# Substitutions in an antibody Fv against Treponema pallidum acyl carrier protein

The target is acyl carrier protein from Treponema pallidum subsp. pallidum: MDELFLRMRALVAEKLEVEEASITLDSSFRGDLGADSLDTYELVYAIEEEMGITIPDEKANEFETVRDAYEFIKSKVT

The starting Fv, numbered sequentially along each chain: VH: QVQLVQSGAEVKKPGASVKVSCKAFGYTFTGHRMHWVRQAPGQGLEWVGWISPETGLTNYAQKFQGRVTMTRDTSISTAYMELSRLRSDDTAVYYCARRNRDIRALDIWGQGTMVTVSS VL: DIQMTQSPSSVSASVGDRVTIACRASESVRNYLNWYQQRPGKAPQLLIYAASSLQSGVPSRFSGSGSGTDFTLTINSLQPEDFATYYCQQYTFFPTTFGGGTKLEIK

Folding the sequences together gives this model.
Amino acid sequence: MDELFLRMRALVAEKLEVEEASITLDSSFRGDLGADSLDTYELVYAIEEEMGITIPDEKANEFETVRDAYEFIKSKVT
Amino acid sequence: QVQLVQSGAEVKKPGASVKVSCKAFGYTFTGHRMHWVRQAPGQGLEWVGWISPETGLTNYAQKFQGRVTMTRDTSISTAYMELSRLRSDDTAVYYCARRNRDIRALDIWGQGTMVTVSS
Amino acid sequence: DIQMTQSPSSVSASVGDRVTIACRASESVRNYLNWYQQRPGKAPQLLIYAASSLQSGVPSRFSGSGSGTDFTLTINSLQPEDFATYYCQQYTFFPTTFGGGTKLEIK
């Protein structure tokens, strides 16, 4: 498990109030983790704050799984 | 005017099930998660789980996994908690409580529903 | 799961006293630490959220402090309506967990 994924997983678990160990790259934010439409906005904001990056609204709207968010963040922090 | 109103007290025998309702007033029901917390007589607060009213997704405390089912009906702004295979140590007051999205705390509580399990 | 330990389990005090109640987490819970008041026969009510933020409508004699693992609820100048049980709750990590409660009784 790389360090970026572990940081992102911890943040997702905190914001969505789910068991951290249950989160995988294939987890669906809405279907598996219970993110509602407002949770998605709040989660994106928290990621921007934690990682010091900007996520365009159009891109954030494309995130369906943890993998989608992880790959985008990885591309911005490396 | 924001409030949660729960169904009335229940007396059940061991092995039965109980379903408690919690109707929300004065706020957008789907905008905030609903938690269930119980309290056995003379004891502290014990978290049971939460439901997202928008998605219907639930997360339960491990101790209740397999015996609790949380549901909701968004058309009447009502959340439900059903606990099956009741035993005497399930005797408690069951509260619904709104998790406020903005402050991450249980800011509005229902009045509680006493569930008594006895022979 | 994060264990939340409250101390003391009970305290006797008089109207006008200053009372402090401690809550300790088994690991750092950072800043999502809440306090609730429960009067006899009533549902809990939120007093403090995020360790130190006062909920709307809560009297200013209540205050919260601390971070990490050690948190304190302080009640300055106790009033008759403050005799109740107080619970802390960590809300940083799943599952959210409550302390065992501190019962504040009239002396």

All structures and binding changes here are computed predictions, not laboratory measurements.

## Lysine in place of heavy Arg101, arginine in place of light Tyr32

Binding is predicted to deteriorate versus the starting design, which remains the incumbent. Heavy Arg101 forms salt bridges with target Asp36, Asp39 and Glu42, while light Tyr32 grazes target Glu14 and Lys15. Lysine may span those acids less well than arginine's broad guanidinium group, but the candidate has no reliable pose, and either substitution could be responsible.

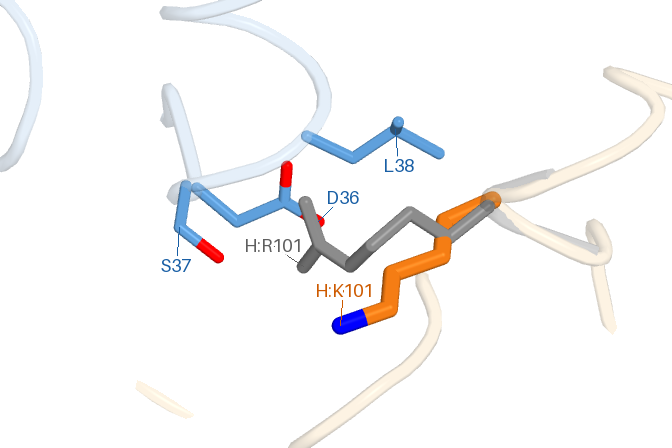
Lysine (orange) in place of heavy Arg101 (gray), with target Asp36, Ser37 and Leu38 (blue) and the old binder overlaid on the new pose. Only one of the repeated predictions is pictured each time, with dashes for its possible hydrogen bonds; the text follows the consensus of the predictions, so the two can differ.

## Alanine in place of heavy Leu57

This variant is predicted to bind more strongly than the incumbent and replaces it. Leucine lies against target Asp32, Leu33 and Gly34, whereas alanine only brushes Gly34. Lost contacts do not explain a gain, though a smaller side chain may let this CDR-H2 loop settle more comfortably.

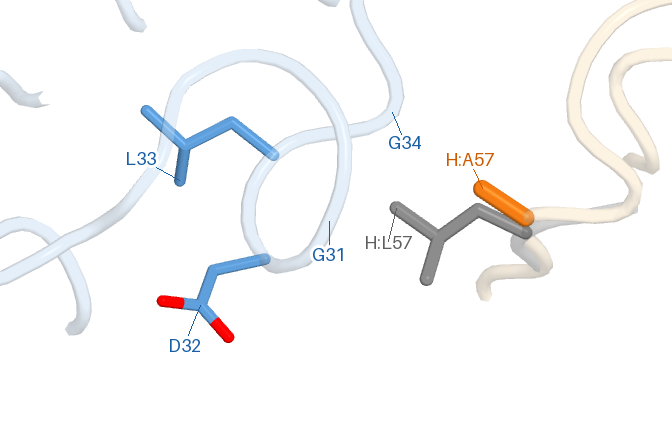
Alanine in place of heavy Leu57, with target Gly31, Asp32, Leu33 and Gly34.

## Tryptophan in place of heavy Arg99

The mutant is expected to bind far less avidly than the incumbent. Arg99, in CDR-H3, forms a salt bridge with target Glu17, and with tryptophan the complex cannot be modelled confidently. Losing the charge probably hurts, and the bulky ring may compound it.

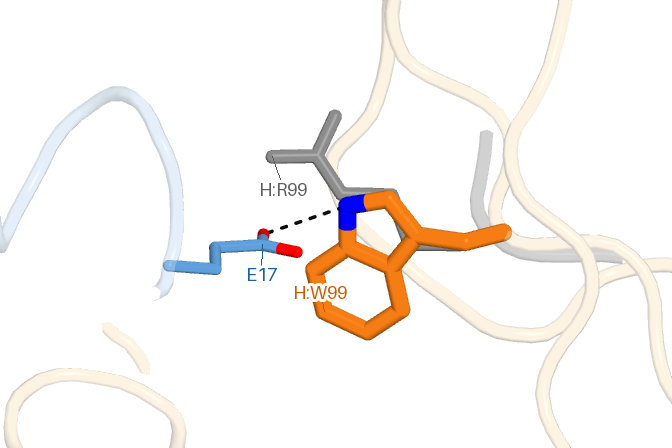
Tryptophan in place of heavy Arg99, with target Glu17.

## Tyrosine in place of heavy Thr55

With tyrosine here, predicted binding falls below the incumbent's. Threonine rests against target Arg30 and Asp36, and tyrosine keeps only Arg30. Heavy Arg33 also loses its salt bridges to target Glu17 and Asp39, suggesting that the ring nudges the wider interface.

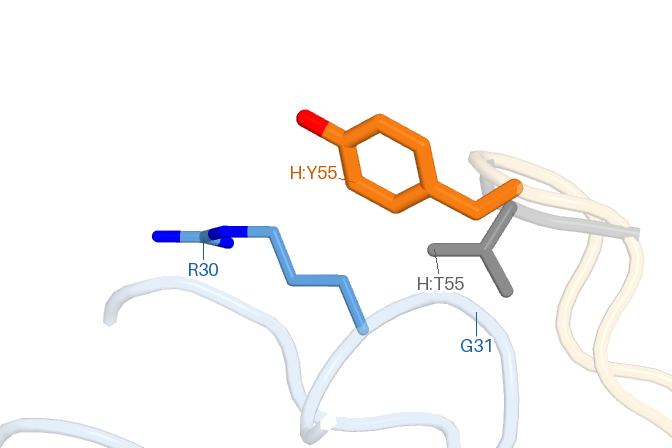
Tyrosine in place of heavy Thr55, with target Arg30 and Gly31 and the old binder overlaid on the new pose.

## Histidine in place of heavy Ser52, asparagine in place of light Phe94

This candidate is computed to bind far less strongly than the incumbent. Heavy Ser52 skims target Gly34 and Asp36, while light Phe94 covers the target loop from Glu17 to Glu19. Crowding at the first site or lost aromatic packing at the second could matter, but the new pose is too uncertain to say.

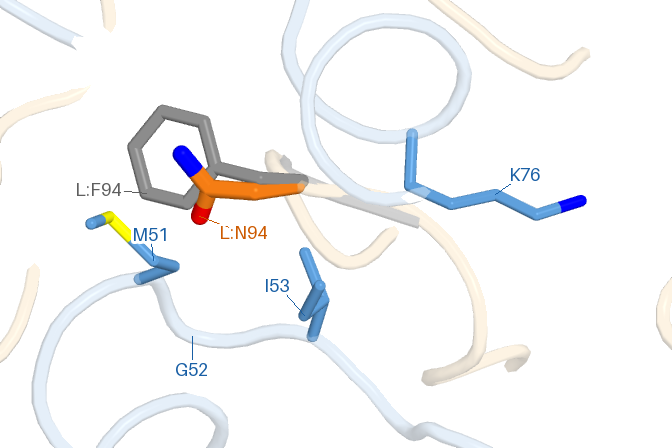
Asparagine in place of light Phe94, with target Met51, Gly52, Ile53 and Lys76 and the old binder overlaid on the new pose.

## Lysine in place of light Phe94

The lysine mutant is expected to bind less avidly than the incumbent. The ring's packing against target Glu17, Val18 and Glu19 dwindles to glancing contact with the latter two. Despite the nearby acids, this CDR-L3 position seems to need hydrophobic surface more than positive charge.

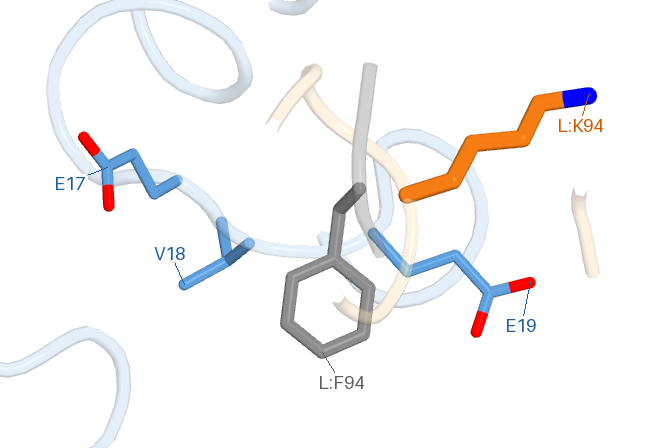
Lysine in place of light Phe94, with target Glu17, Val18 and Glu19.

## Leucine in place of heavy Arg99, lysine in place of light Tyr32

Modelled binding deteriorates versus the incumbent. Leucine gives up the salt bridge to target Glu17, and lysine trades tyrosine's packing against target Glu14 for a position near the like-charged target Lys15. Both look electrostatically unfavorable, though their effects cannot be separated.

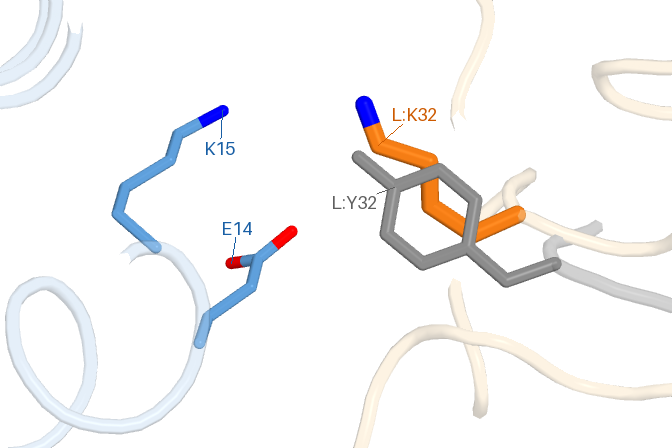
Lysine in place of light Tyr32, with target Glu14 and Lys15.

## Serine in place of heavy Arg33, tyrosine in place of heavy His35

This variant is predicted to bind much more weakly than the incumbent. Heavy Arg33 hydrogen-bonds to the target backbone at Leu16 and Gly34 and pairs with target Glu17 and Asp39, while heavy His35 hardly reaches Glu17. No dependable pose emerges. Serine is probably too short to maintain that network, but tyrosine's bulk may contribute too.

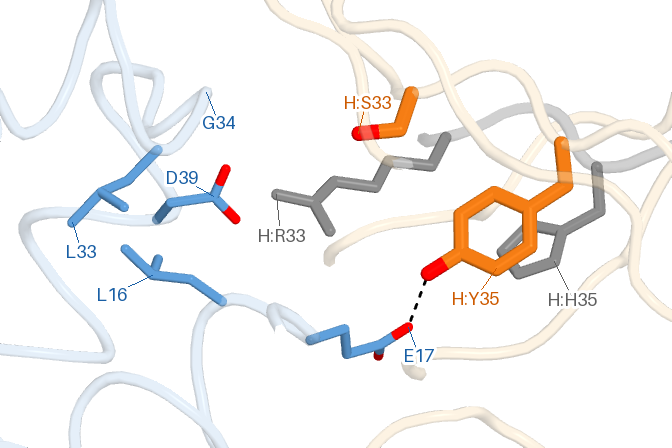
Serine and tyrosine in place of heavy Arg33 and His35, with target Leu16, Glu17, Leu33, Gly34 and Asp39.

## Histidine in place of heavy Trp50, glutamine in place of heavy Thr55

The double mutant is expected to bind about as well as the incumbent, which stays. Histidine preserves tryptophan's packing and backbone hydrogen bond at target Glu17. Glutamine leaves target Arg30 and Asp36 to rest on Gly34 and bond to the Ala35 backbone, perhaps offsetting the hydrogen bonds heavy Glu54 loses with target Ser37.

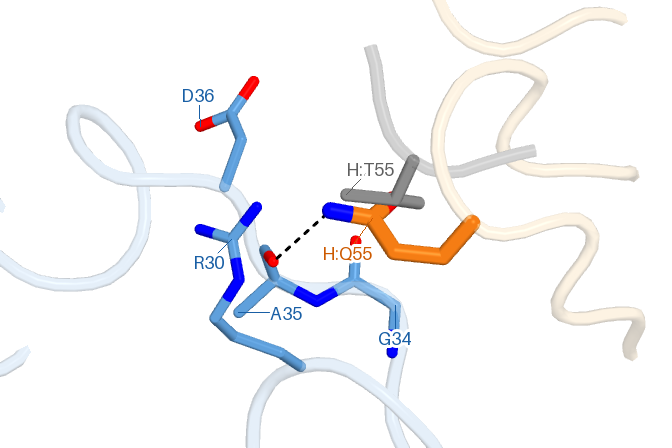
Glutamine in place of heavy Thr55, with target Arg30, Gly34, Ala35 and Asp36.

## Lysine in place of heavy Trp50, glutamine in place of heavy Arg101

Predicted binding declines relative to the incumbent. Lysine keeps tryptophan's contacts with target Glu17 and adds a salt bridge there. Glutamine still touches target Leu38 but forfeits arginine's bridges to Asp36, Asp39 and Glu42, a loss that plausibly outweighs the gain.

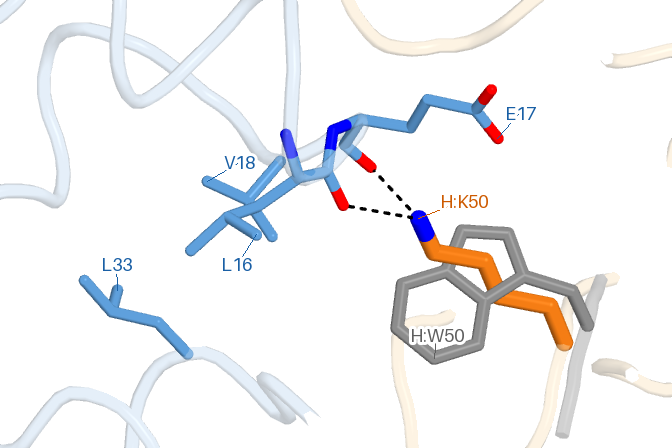
Lysine in place of heavy Trp50, with target Leu16, Glu17, Val18 and Leu33.

## Methionine in place of heavy Trp50, histidine in place of heavy Arg101

This candidate is modelled as binding far less strongly than the incumbent. Methionine loses tryptophan's hydrogen bond to the target Glu17 backbone and makes only faint contact. Histidine meets target Leu38 and hydrogen-bonds to Asp39, but arginine's salt bridges are gone. Weakening both sites together may explain the large drop.

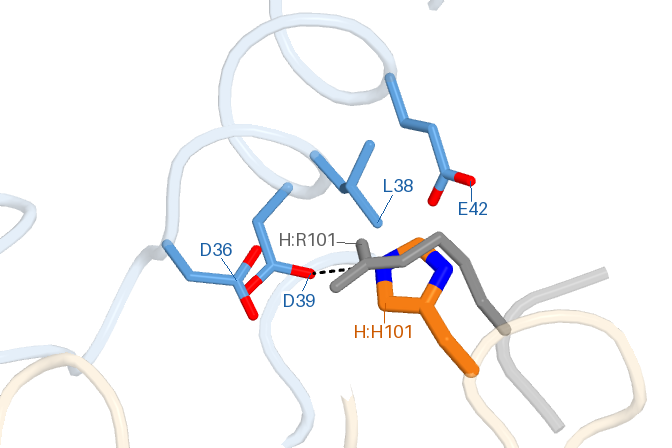
Histidine in place of heavy Arg101, with target Asp36, Leu38, Asp39 and Glu42.

## Glutamate in place of heavy Asp102, arginine in place of light Tyr91

This mutant is expected to bind more avidly than the incumbent, and both substitutions carry forward. Arginine turns tyrosine's hydrogen bond with target Glu17 into a salt bridge. Heavy Asp102 sits near the like-charged target Glu42, whereas glutamate merely brushes target Leu38. Added attraction, eased repulsion or both could be helping, even though heavy Arg33 loses its salt bridges.

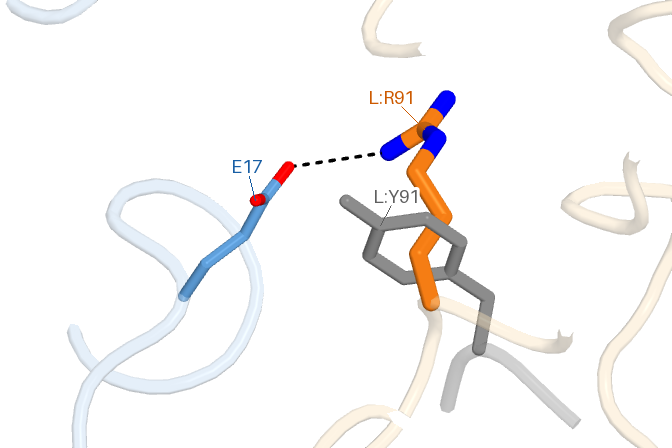
Arginine in place of light Tyr91, with target Glu17.

## Tyrosine in place of light Arg30, arginine in place of light Thr92

Computed binding improves, making this candidate the incumbent. The salt bridge to target Glu14 passes from light position 30 in CDR-L1 to position 92 in CDR-L3, where threonine made little contact. The new arginine also packs against Glu14, which tyrosine only grazes. The charge may be better placed, although neither substitution is tested alone.

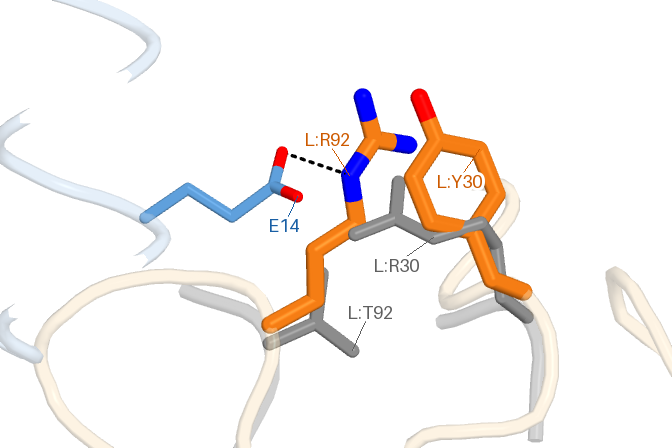
Arginine in place of light Thr92 and tyrosine in place of light Arg30, with target Glu14.

## Histidine in place of light Arg91

The histidine variant is predicted to bind less strongly than the incumbent. The salt bridge to target Glu17 becomes a hydrogen bond, like the one tyrosine made earlier. Since histidine is mostly neutral, this single substitution suggests that positive charge matters here.

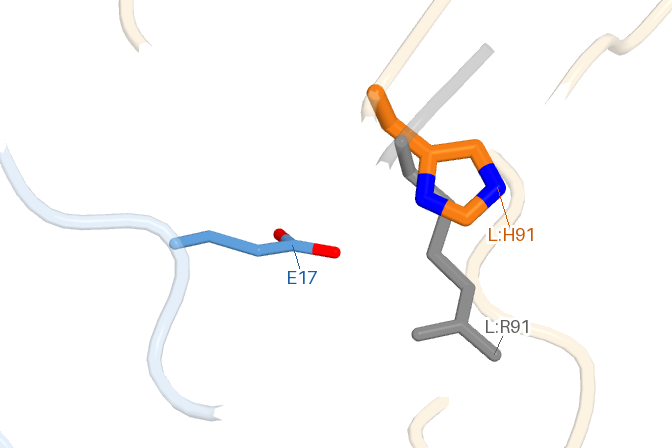
Histidine in place of light Arg91, with target Glu17.

## Tyrosine in place of heavy Ala57, asparagine in place of heavy Arg104

This mutant is expected to bind less avidly than the incumbent. Where alanine made marginal contact, tyrosine lies against target Asp32, Leu33 and Gly34. Asparagine finds no steady partner, surrendering arginine's bridges to target Glu17, Asp39 and Glu42 and its bond to the Lys15 backbone. The pose shifts, and either the lost charge or the renewed bulk could be at fault.

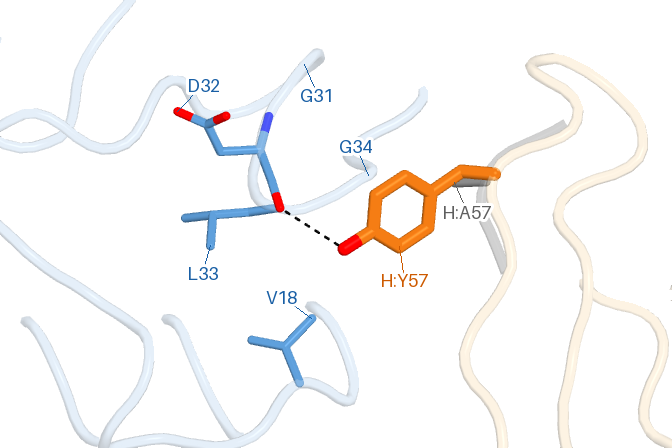
Tyrosine in place of heavy Ala57, with target Val18 and Gly31 through Gly34 and the old binder overlaid on the new pose.

## Lysine in place of both heavy Gly31 and light Arg91

Predicted binding holds about steady, and the incumbent stays. Light Lys91 retains the salt bridge to target Glu17, consistent with either cation serving there. Heavy Lys31, like glycine, scarcely reaches target Asp36.

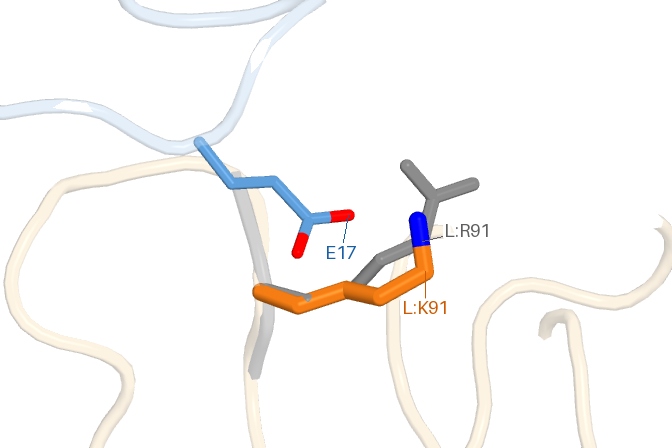
Lysine in place of light Arg91, with target Glu17.

## Aspartate in place of heavy Arg99, serine in place of light Tyr30

This variant is computed to bind less strongly than the incumbent. Aspartate puts a negative charge beside target Glu17, where arginine formed a salt bridge, while serine loses tyrosine's faint contact with target Glu14. The charge reversal seems the likelier cause, though it is not isolated.

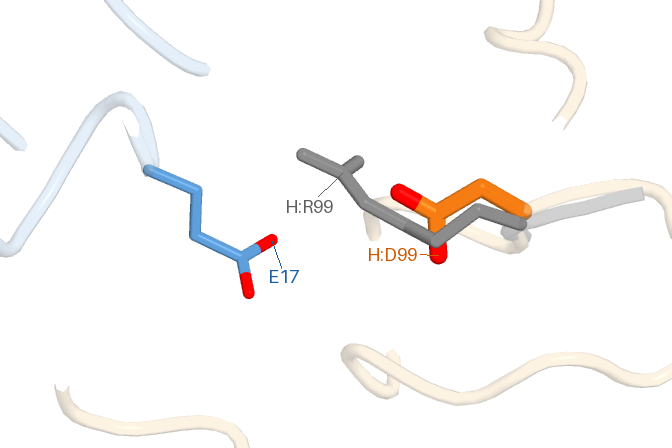
Aspartate in place of heavy Arg99, with target Glu17.

## What the predictions favor

The best design carries heavy Ala57 and Glu102 with light Tyr30, Arg91 and Arg92. It has a confidently modelled interface and is predicted to bind far better than the start.

Its sequence: VH: QVQLVQSGAEVKKPGASVKVSCKAFGYTFTGHRMHWVRQAPGQGLEWVGWISPETGATNYAQKFQGRVTMTRDTSISTAYMELSRLRSDDTAVYYCARRNREIRALDIWGQGTMVTVSS VL: DIQMTQSPSSVSASVGDRVTIACRASESVYNYLNWYQQRPGKAPQLLIYAASSLQSGVPSRFSGSGSGTDFTLTINSLQPEDFATYYCQQRRFFPTTFGGGTKLEIK

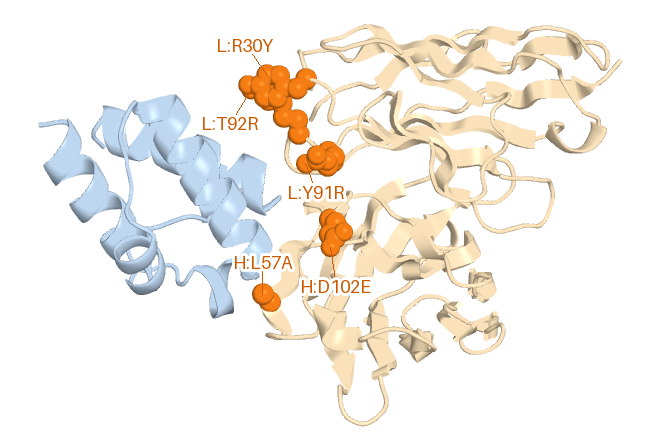
The final complex, with the target pale blue, the binder pale orange and side chains that differ from the start as orange spheres.

The predictions favor positive side chains that reach particular acids on the target. Heavy Arg99 and light Arg91 converge on target Glu17, with lysine apparently acceptable at light 91. Heavy Arg104 bridges target Glu17, Asp39 and Glu42, heavy Arg101 pairs with target Asp36, and light Arg92 with target Glu14. Heavy Glu54 supplies the opposite charge for target Arg30.

Around these, heavy Arg33 hydrogen-bonds to the target backbone, and the rings of heavy Trp50 and light Phe94 cover the loop around target Val18. Alanine is favored at heavy 57, while histidine at heavy 50 and glutamine at heavy 55 are tolerated together.

The predictions argue against replacing heavy Arg99, putting tyrosine at heavy 55, or trading the light Phe94 ring for a charge. Less directly, paired substitutions warn against removing heavy Arg33, Arg101 or Arg104, and against a cation at light 32, beside target Lys15.